# Nanobody recognition of a putative Se/S carrier protein-like domain

The target is a putative Se/S carrier protein-like domain-containing protein from Chloroflexota, of which this sequence may represent one domain. Its binding site combines a helix and its approach, a patch of strands and the adjoining loops.

Target sequence: MAKTFSVLLFHTSSHAIRAEKLLEEKGTACKLIPVPRHLSSDCGVCVRVRRQDRDKAEKLLEGAGVEVVEVHDL

Starting nanobody, with 121 residues numbered sequentially: QVQLQESGGGVVGPGGSLRLACAFSGRTPSIFEIAWFRQTPGEERDFVAAIRWSDGKTSYGDFVEGRFTITRDNAKNTVNLQMNFLKPEDTADYYCAAFVLSDGGRLSLYWGQGTQVTVSS

Predicted starting complex, target first:
Amino acid sequence: MAKTFSVLLFHTSSHAIRAEKLLEEKGTACKLIPVPRHLSSDCGVCVRVRRQDRDKAEKLLEGAGVEVVEVHDL
Amino acid sequence: QVQLQESGGGVVGPGGSLRLACAFSGRTPSIFEIAWFRQTPGEERDFVAAIRWSDGKTSYGDFVEGRFTITRDNAKNTVNLQMNFLKPEDTADYYCAAFVLSDGGRLSLYWGQGTQVTVSS
């Protein structure tokens, strides 16, 4: 299957919660999920977006001051 | 659904200790993580501590500086936050939250009602 989703990793669950809230407020579909097992992260919670929304989501979060640590296409 | 109830808040002098408890019920096998947050009026909730259910891994906010300890008590379905060496800056409403796995592999977030901690002389 072609890559359908991307995950955004954060420093803390607080960052992940803020990110989900902001993206939902801006109309970008997203979900909080556990960090996939093949990825390493100190924070066990991440935000999943559609792959097509990855770049838009990163820009929205950057503009709001929510730092994204890593981005991975699934 | 998961329901959460905090307890243990109160008034204590600087340098004192409090032990907060978060009692939870409902779909406990689905809990991924329980966390504590705090909030002062007009501000966003700040991350305090978390414990991951599968392996007991803990994490803490930077301001904790080793003063707080999160633990779980499976027999009582509670998560505790031992708070030592309290400072006036720790004054806030403290909330527990549960990240719960749901169908489709996503996490749903549930909040308790909060318990007030006041550190004053």

The helical part of the site presents target S13, S14, I17 and R18, while the strands contribute K31 to P34, V45 and R48, and the loops T12, V35, D42 and G44. The nanobody meets the helix partly through its framework and the strands chiefly through CDR3, its third binding loop. All structures and binding changes are computed predictions, unconfirmed by measurement. Each variant is built on, and compared with, the best design so far, called the template. Mutations always refer to the binder.

## 1. D55S/G105D

Binder D55, in CDR2, has no stable contact, and G105, in CDR3, grazes target I33 and P34. The variant ranks better and becomes the template. S55 remains free of the target, while D105 lightly touches target L32, I33, P34 and R48. An acid near R48 may be electrostatically favorable, but no salt bridge appears and the contribution of each mutation is unknown.

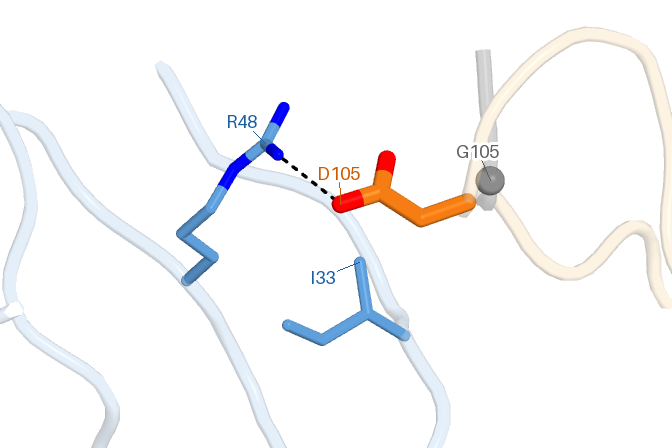
G105D beside target I33 and R48, with the old side chain gray, the new one orange and target residues blue. Here and below, any dashes link polar atoms that lie close in one sampled model; only those that persist from model to model count as bonds in the text.

## 2. L101Y/L107P

Both CDR3 leucines rest on target P34. Binder L107 also packs against target L32, I33 and V45, and its backbone hydrogen-bonds to that of L32. Predicted affinity falls sharply, and no reliable binding mode emerges. Proline lacks an amide hydrogen and restricts the backbone, so it may disrupt this pairing, although the larger Y101 could also interfere.

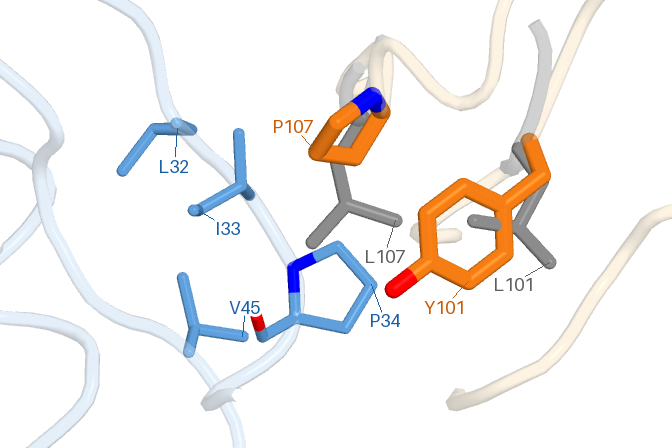
L107P and L101Y overlaid on the template's pose, with target L32, I33, P34 and V45.

## 3. F32N/F99M/D105E/L107S

Binder F32, in CDR1, lies against target P34 and G44, and F99, in CDR3, against S13, I17 and V45. Binder D105 skirts the strands, where L107 is anchored. The combination is predicted to be neutral, and the template is retained. The nanobody, however, docks differently: M99 packs against target S41, C43 and G44, N32 brushes D42, S107 brushes S40 and S41, and E105 has no lasting partner. The result therefore does not show that the original pose tolerates these mutations.

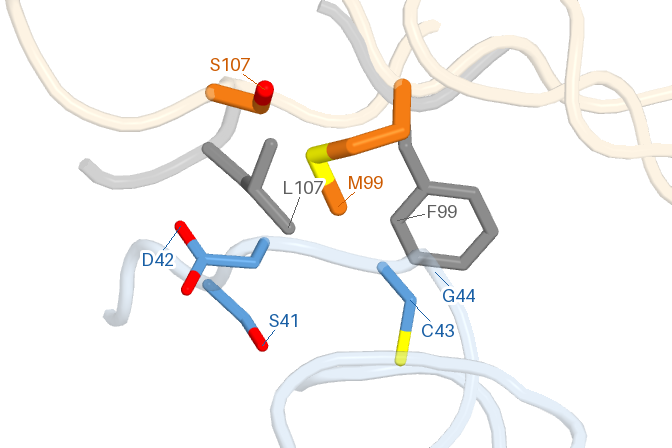
L107S and F99M with target S41, D42, C43 and G44, the old binder overlaid on the new pose.

## 4. E33W/K57N

Binder E33, in CDR1, just reaches target V45, whereas K57, in CDR2, has no persistent contact. This pair ranks far worse, and the complex cannot be modelled with confidence. A bulky tryptophan may not fit at the edge of the interface, though an effect of N57 cannot be excluded.

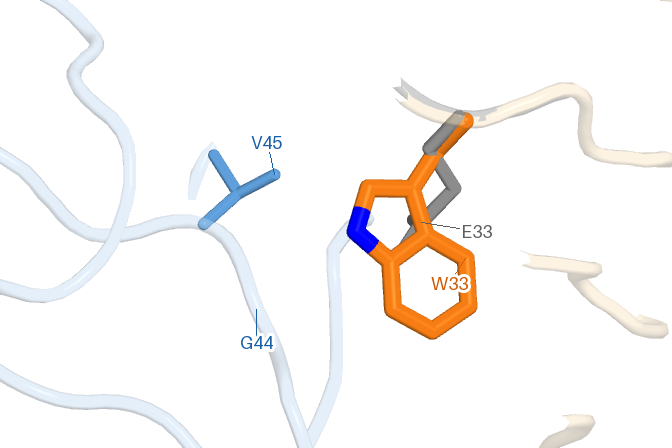
E33W overlaid on the template's pose, near target G44 and V45.

## 5. F99Y/L109D

Binder F99 and L109, both in CDR3, share target I17, with F99 also covering S13 and V45. The mutations are predicted to be strongly deleterious, leaving the pose uncertain. Both bring polar groups to a largely hydrophobic patch, and shielding the charge of D109 from water would probably be especially costly.

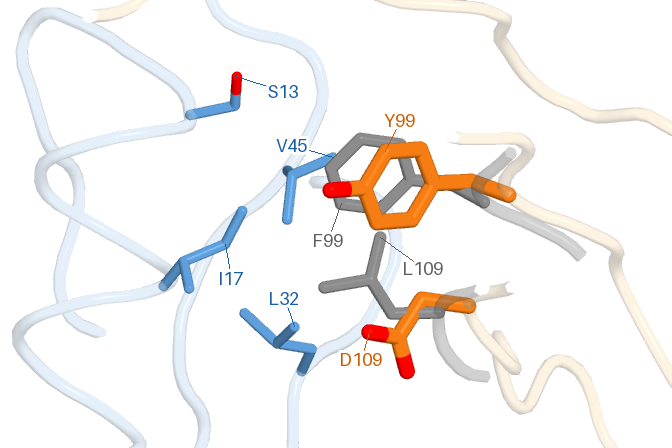
F99Y and L109D overlaid on the template's pose, with target S13, I17, L32 and V45.

## 6. F32Y/R106T

Binder F32 packs against target P34 and G44, while R106, in CDR3, lies against target K31, bringing two positive charges together. The modelled interface improves greatly, and both mutations are carried forward. Y32 preserves the packing and adds a hydrogen bond to the G44 backbone. T106 contacts target K31 and I33 without the like-charge pairing. The new bond and the relief of repulsion are both plausible causes, and this variant cannot separate them.

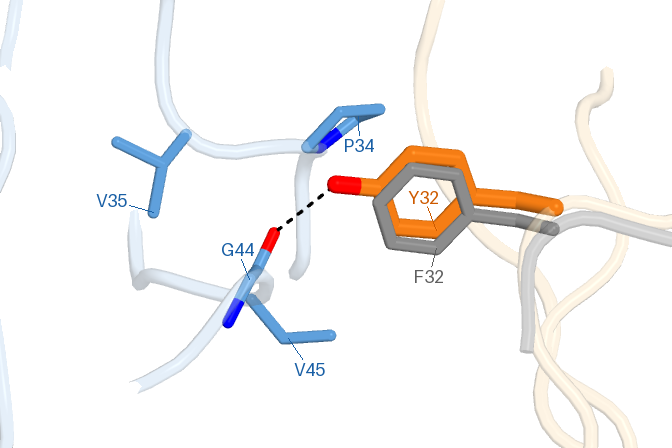
F32Y among target P34, V35, G44 and V45.

## 7. F99Y/D105Y

Binder F99 spans target S13, I17 and V45, and D105 lightly touches I33 and P34. With tyrosine at both positions, predicted affinity falls steeply. Y99 keeps I17 and V45 but loses S13, while Y105 is as peripheral as the aspartate was. These small contact changes do not explain the size of the loss. An unsatisfied hydroxyl at 99 or the removal of the acid at 105 may contribute.

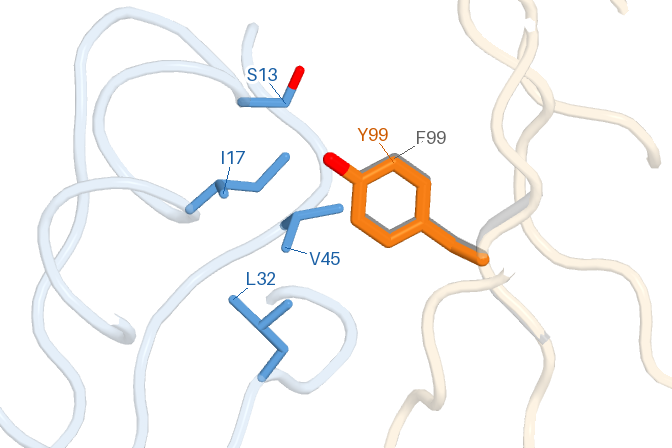
F99Y with target S13, I17, L32 and V45.

## 8. Y32F/R52N/T106S/L107Y

Binder Y32 hydrogen-bonds to target G44, which R52 of CDR2 grazes. Binder T106 rests on target K31 and I33, and L107 on L32, I33, P34 and V45. The variant ranks far below the template and yields no dependable pose. Losing the Y32 hydroxyl and crowding the leucine's site with a ring are both possible causes.

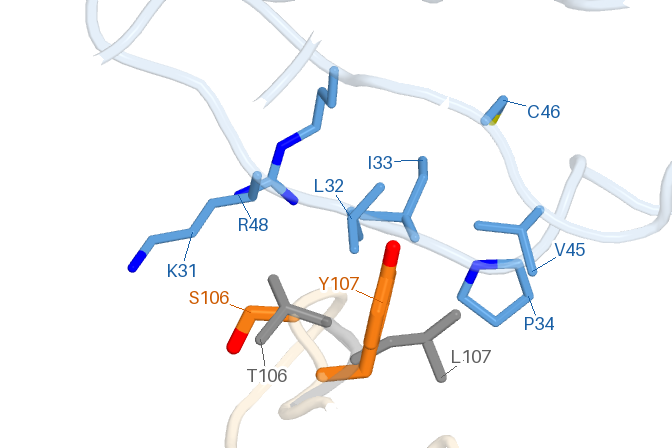
L107Y and T106S overlaid on the template's pose, with target K31 to P34, V45, C46 and R48.

## 9. Y32H/L101I

Binder Y32 and L101 both contact target P34, and Y32 also packs against and hydrogen-bonds to G44. The modelled interface deteriorates. H32 retains the bond and the P34 contact but no longer packs against G44, and I101 only skims P34. Binder K57 gains a salt bridge with target D42 and a hydrogen bond to the S41 backbone. These polar gains apparently do not offset the looser packing.

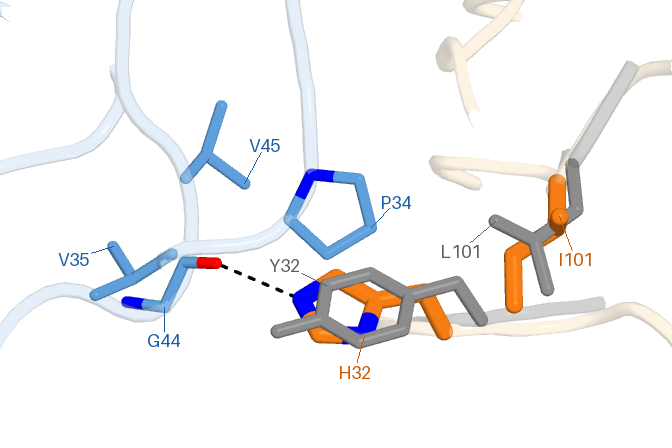
Y32H and L101I with target P34, V35, G44 and V45.

## 10. G104P/L109M

In CDR3, binder G104 makes marginal contact with target R48, and L109 packs against I17. A large fall in affinity is predicted, with no trustworthy pose. Methionine preserves hydrophobicity but changes shape, while proline may forbid a loop conformation that glycine allows. Either could be responsible.

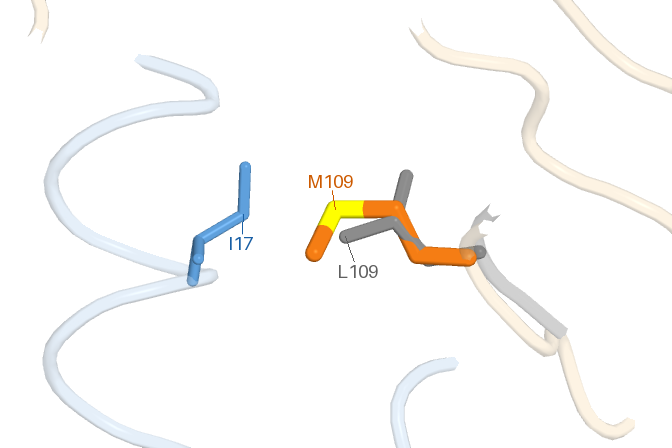
L109M beside target I17.

## 11. Y32H/F99I/D105E/T106D

Binder Y32 engages target P34 and G44, F99 covers S13, I17 and V45, D105 brushes I33 and P34, and T106 meets K31 and I33. Together these mutations are predicted to be highly deleterious, and the binding mode is unresolved. D106 might be expected to attract K31, but any such benefit could be outweighed by shrinking the side chains at 32 and 99.

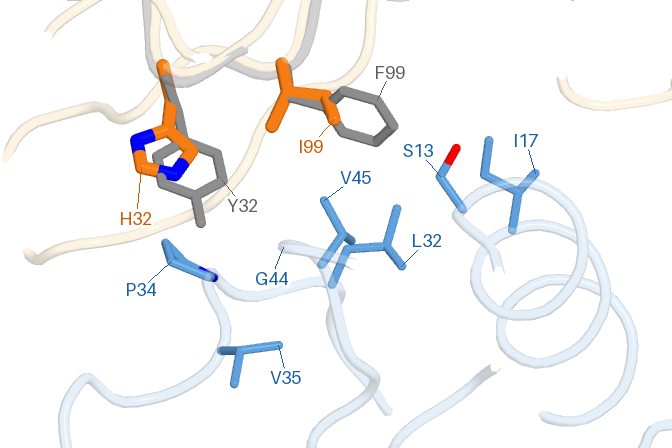
Y32H and F99I overlaid on the template's pose, with target S13, I17, L32, P34, V35, G44 and V45.

## 12. K57R/F99W/S102E/G104D

Of these binder residues, only F99 is closely packed, against target S13, I17 and V45. G104 grazes target R48, and K57 and S102 have no regular partner. Predicted affinity rises, and all four mutations enter the template. W99 exchanges target S13 for L32 while keeping I17 and V45. R57 lightly touches target D42, and E102 and D104 make no stable contact. Binder L107 stops packing against target L32, as does W111 against I17. The larger indole probably bridges helix and strand more fully, although its effect is not isolated.

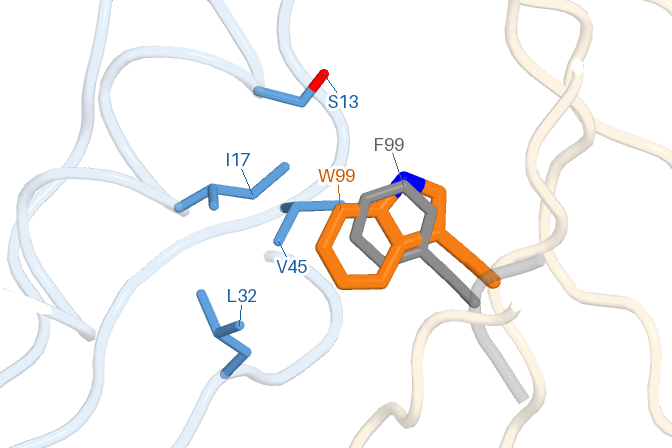
F99W with target S13, I17, L32 and V45.

## 13. Y32I/W99Y/D105F/L107Y

Binder Y32 holds target P34 and G44, and W99 bridges I17, L32 and V45. Binder D105 borders I33 and P34, while L107 packs against both and V45. The variant ranks much worse, and its placement is unreliable. Isoleucine cannot supply the side-chain hydrogen bond to G44, and two hydrophobic anchors are reshaped at once, so several causes are likely.

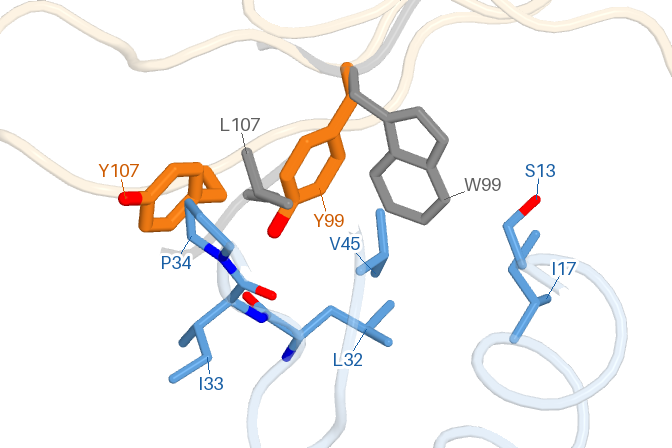
W99Y and L107Y overlaid on the template's pose, with target S13, I17, L32, I33, P34 and V45.

## 14. E33R/R57Y

Binder E33 lightly contacts target G44 and V45, and R57 is at the fringe of D42. The modelled interface deteriorates markedly. In a shifted pose, R33 packs against target I17 and forms a salt bridge with E20, while Y57 has no steady partner. Binder W99 trades target L32 for S13, and F47 loses T12. The salt bridge seems to come at the expense of the established packing.

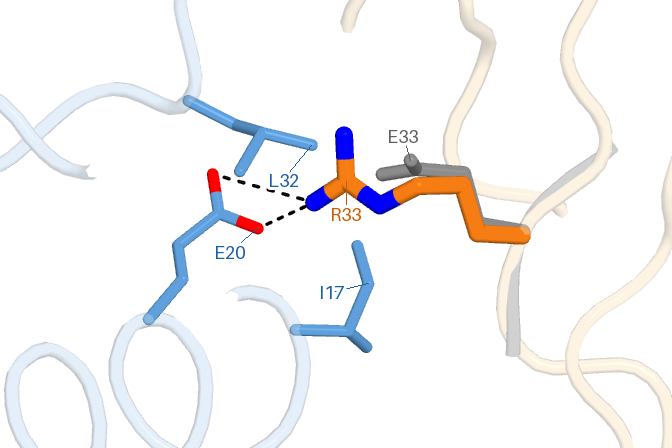
E33R with target I17, E20 and L32, the old binder overlaid on the new pose.

## 15. Y32N/D105H

Binder Y32 provides packing at target P34 and a hydrogen bond to G44, while D105 sits loosely by I33 and P34. Predicted affinity falls substantially, and no convincing complex is obtained. Asparagine can form hydrogen bonds, but it probably lacks the reach and flat surface needed in this pose. Losing the charge at 105 may also matter.

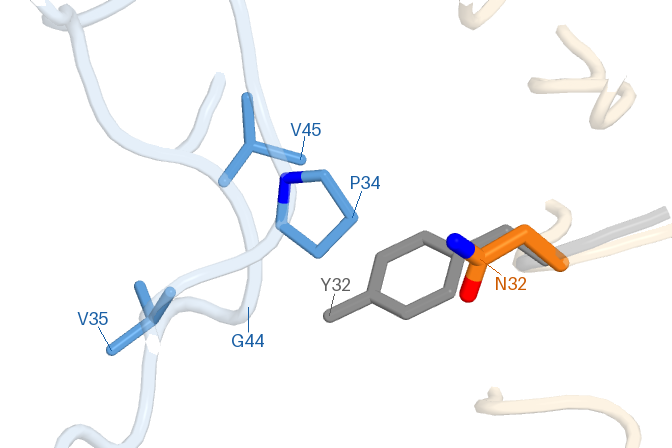
Y32N overlaid on the template's pose, with target P34, V35, G44 and V45.

## 16. Y32H/W99F

Binder Y32 lies on target P34 and G44, and W99 on I17, L32 and V45. The two substitutions rank far worse. H32 again keeps the hydrogen bond to G44 without packing against it, and F99 contacts target S13 in place of L32. Binder L107 and W111 recover their packing with target L32 and I17, respectively. Aromatic character alone appears insufficient, and the larger side chains probably fill these sites better.

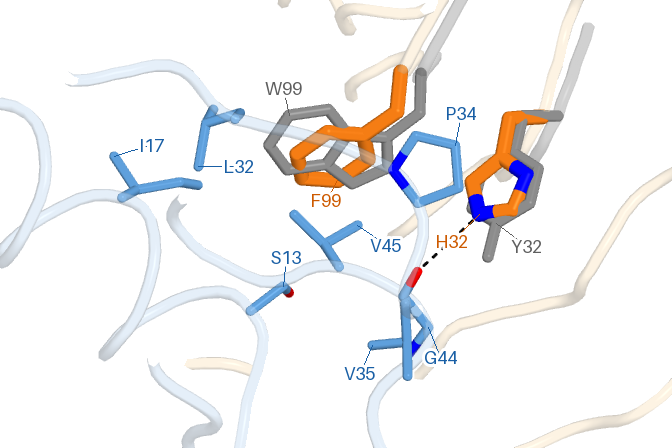
W99F and Y32H with target S13, I17, L32, P34, V35, G44 and V45.

## 17. E33H/W99M

Binder E33 skims target G44 and V45, next to the I17, L32 and V45 patch occupied by W99. The pair is predicted to be strongly deleterious. H33 makes only slight contact with target C43 and V45, and M99 keeps I17 and V45 but leaves L32 to binder L107. Binder F47 also loses a backbone hydrogen bond to target S14. A flexible methionine may be a poor substitute for the broad indole, though H33 could share the responsibility.

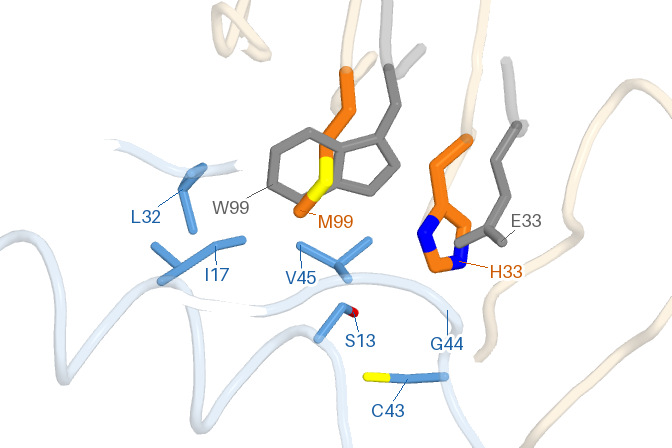
W99M and E33H with target S13, I17, L32, C43, G44 and V45.

## 18. Y32F/T106D

Binder Y32 packs against target P34 and G44 and hydrogen-bonds to the latter, while T106 lies on K31 and I33. The variant ranks far worse, without a well-defined pose. Phenylalanine lacks the bonding hydroxyl, and aspartate replaces threonine's methyl-bearing side chain with a charge beside I33. Proximity to K31 does not appear to compensate.

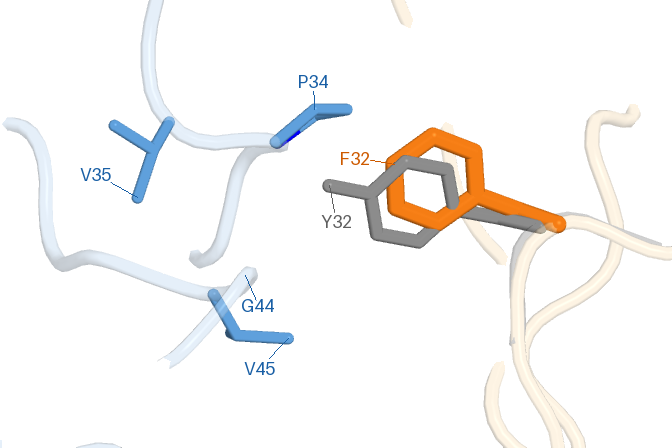
Y32F overlaid on the template's pose, with target P34, V35, G44 and V45.

## The final design and the preferences of the site

The best design is variant 12, which carries F32Y/D55S/K57R/F99W/S102E/G104D/G105D/R106T. It ranks far better than the starting nanobody, and its interface is predicted with confidence.

Final sequence: QVQLQESGGGVVGPGGSLRLACAFSGRTPSIYEIAWFRQTPGEERDFVAAIRWSSGRTSYGDFVEGRFTITRDNAKNTVNLQMNFLKPEDTADYYCAAWVLEDDDTLSLYWGQGTQVTVSS

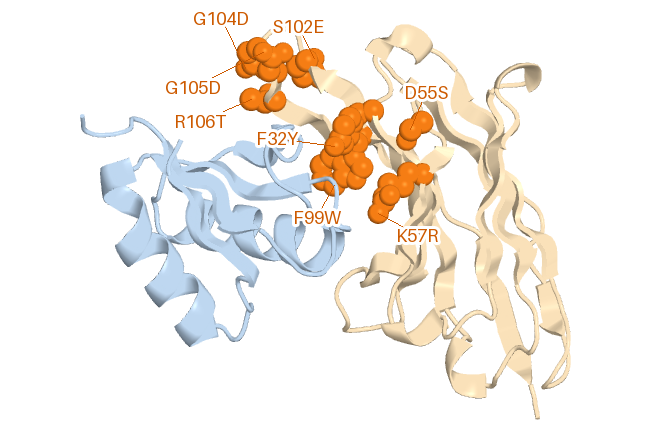
The final complex, with the target pale blue, the binder pale orange and side chains that differ from the start as orange spheres.

Because mutations were always combined, the preferences at individual positions are inferences. The predictions favor a large hydrophobic ring at binder position 99, with tryptophan spanning target I17, L32 and V45. At position 32 they favor tyrosine, which both packs against target P34 and G44 and hydrogen-bonds to the G44 backbone. Position 106 appears to suit a small, uncharged threonine against target K31 and I33.

Leucines complete the modelled core: binder L101 on target P34, L109 on I17, and L107 on I33, P34 and V45, with its backbone bonded to L32. The framework, never varied here, holds the helical side. Binder F37 packs against target S14 and I17 and F47 against T12, the backbones of binder R45 and F47 hydrogen-bond to target S14, and binder E44 forms a salt bridge with target R18.

In this pose the predictions disfavor smaller side chains at binder 32 and 99, tyrosine at 99, either charge at 106, replacement of the leucines or E33, and proline at 104 or 107. Acidic residues at the CDR3 periphery are compatible with improvement, but new salt bridges do not appear to repay lost packing.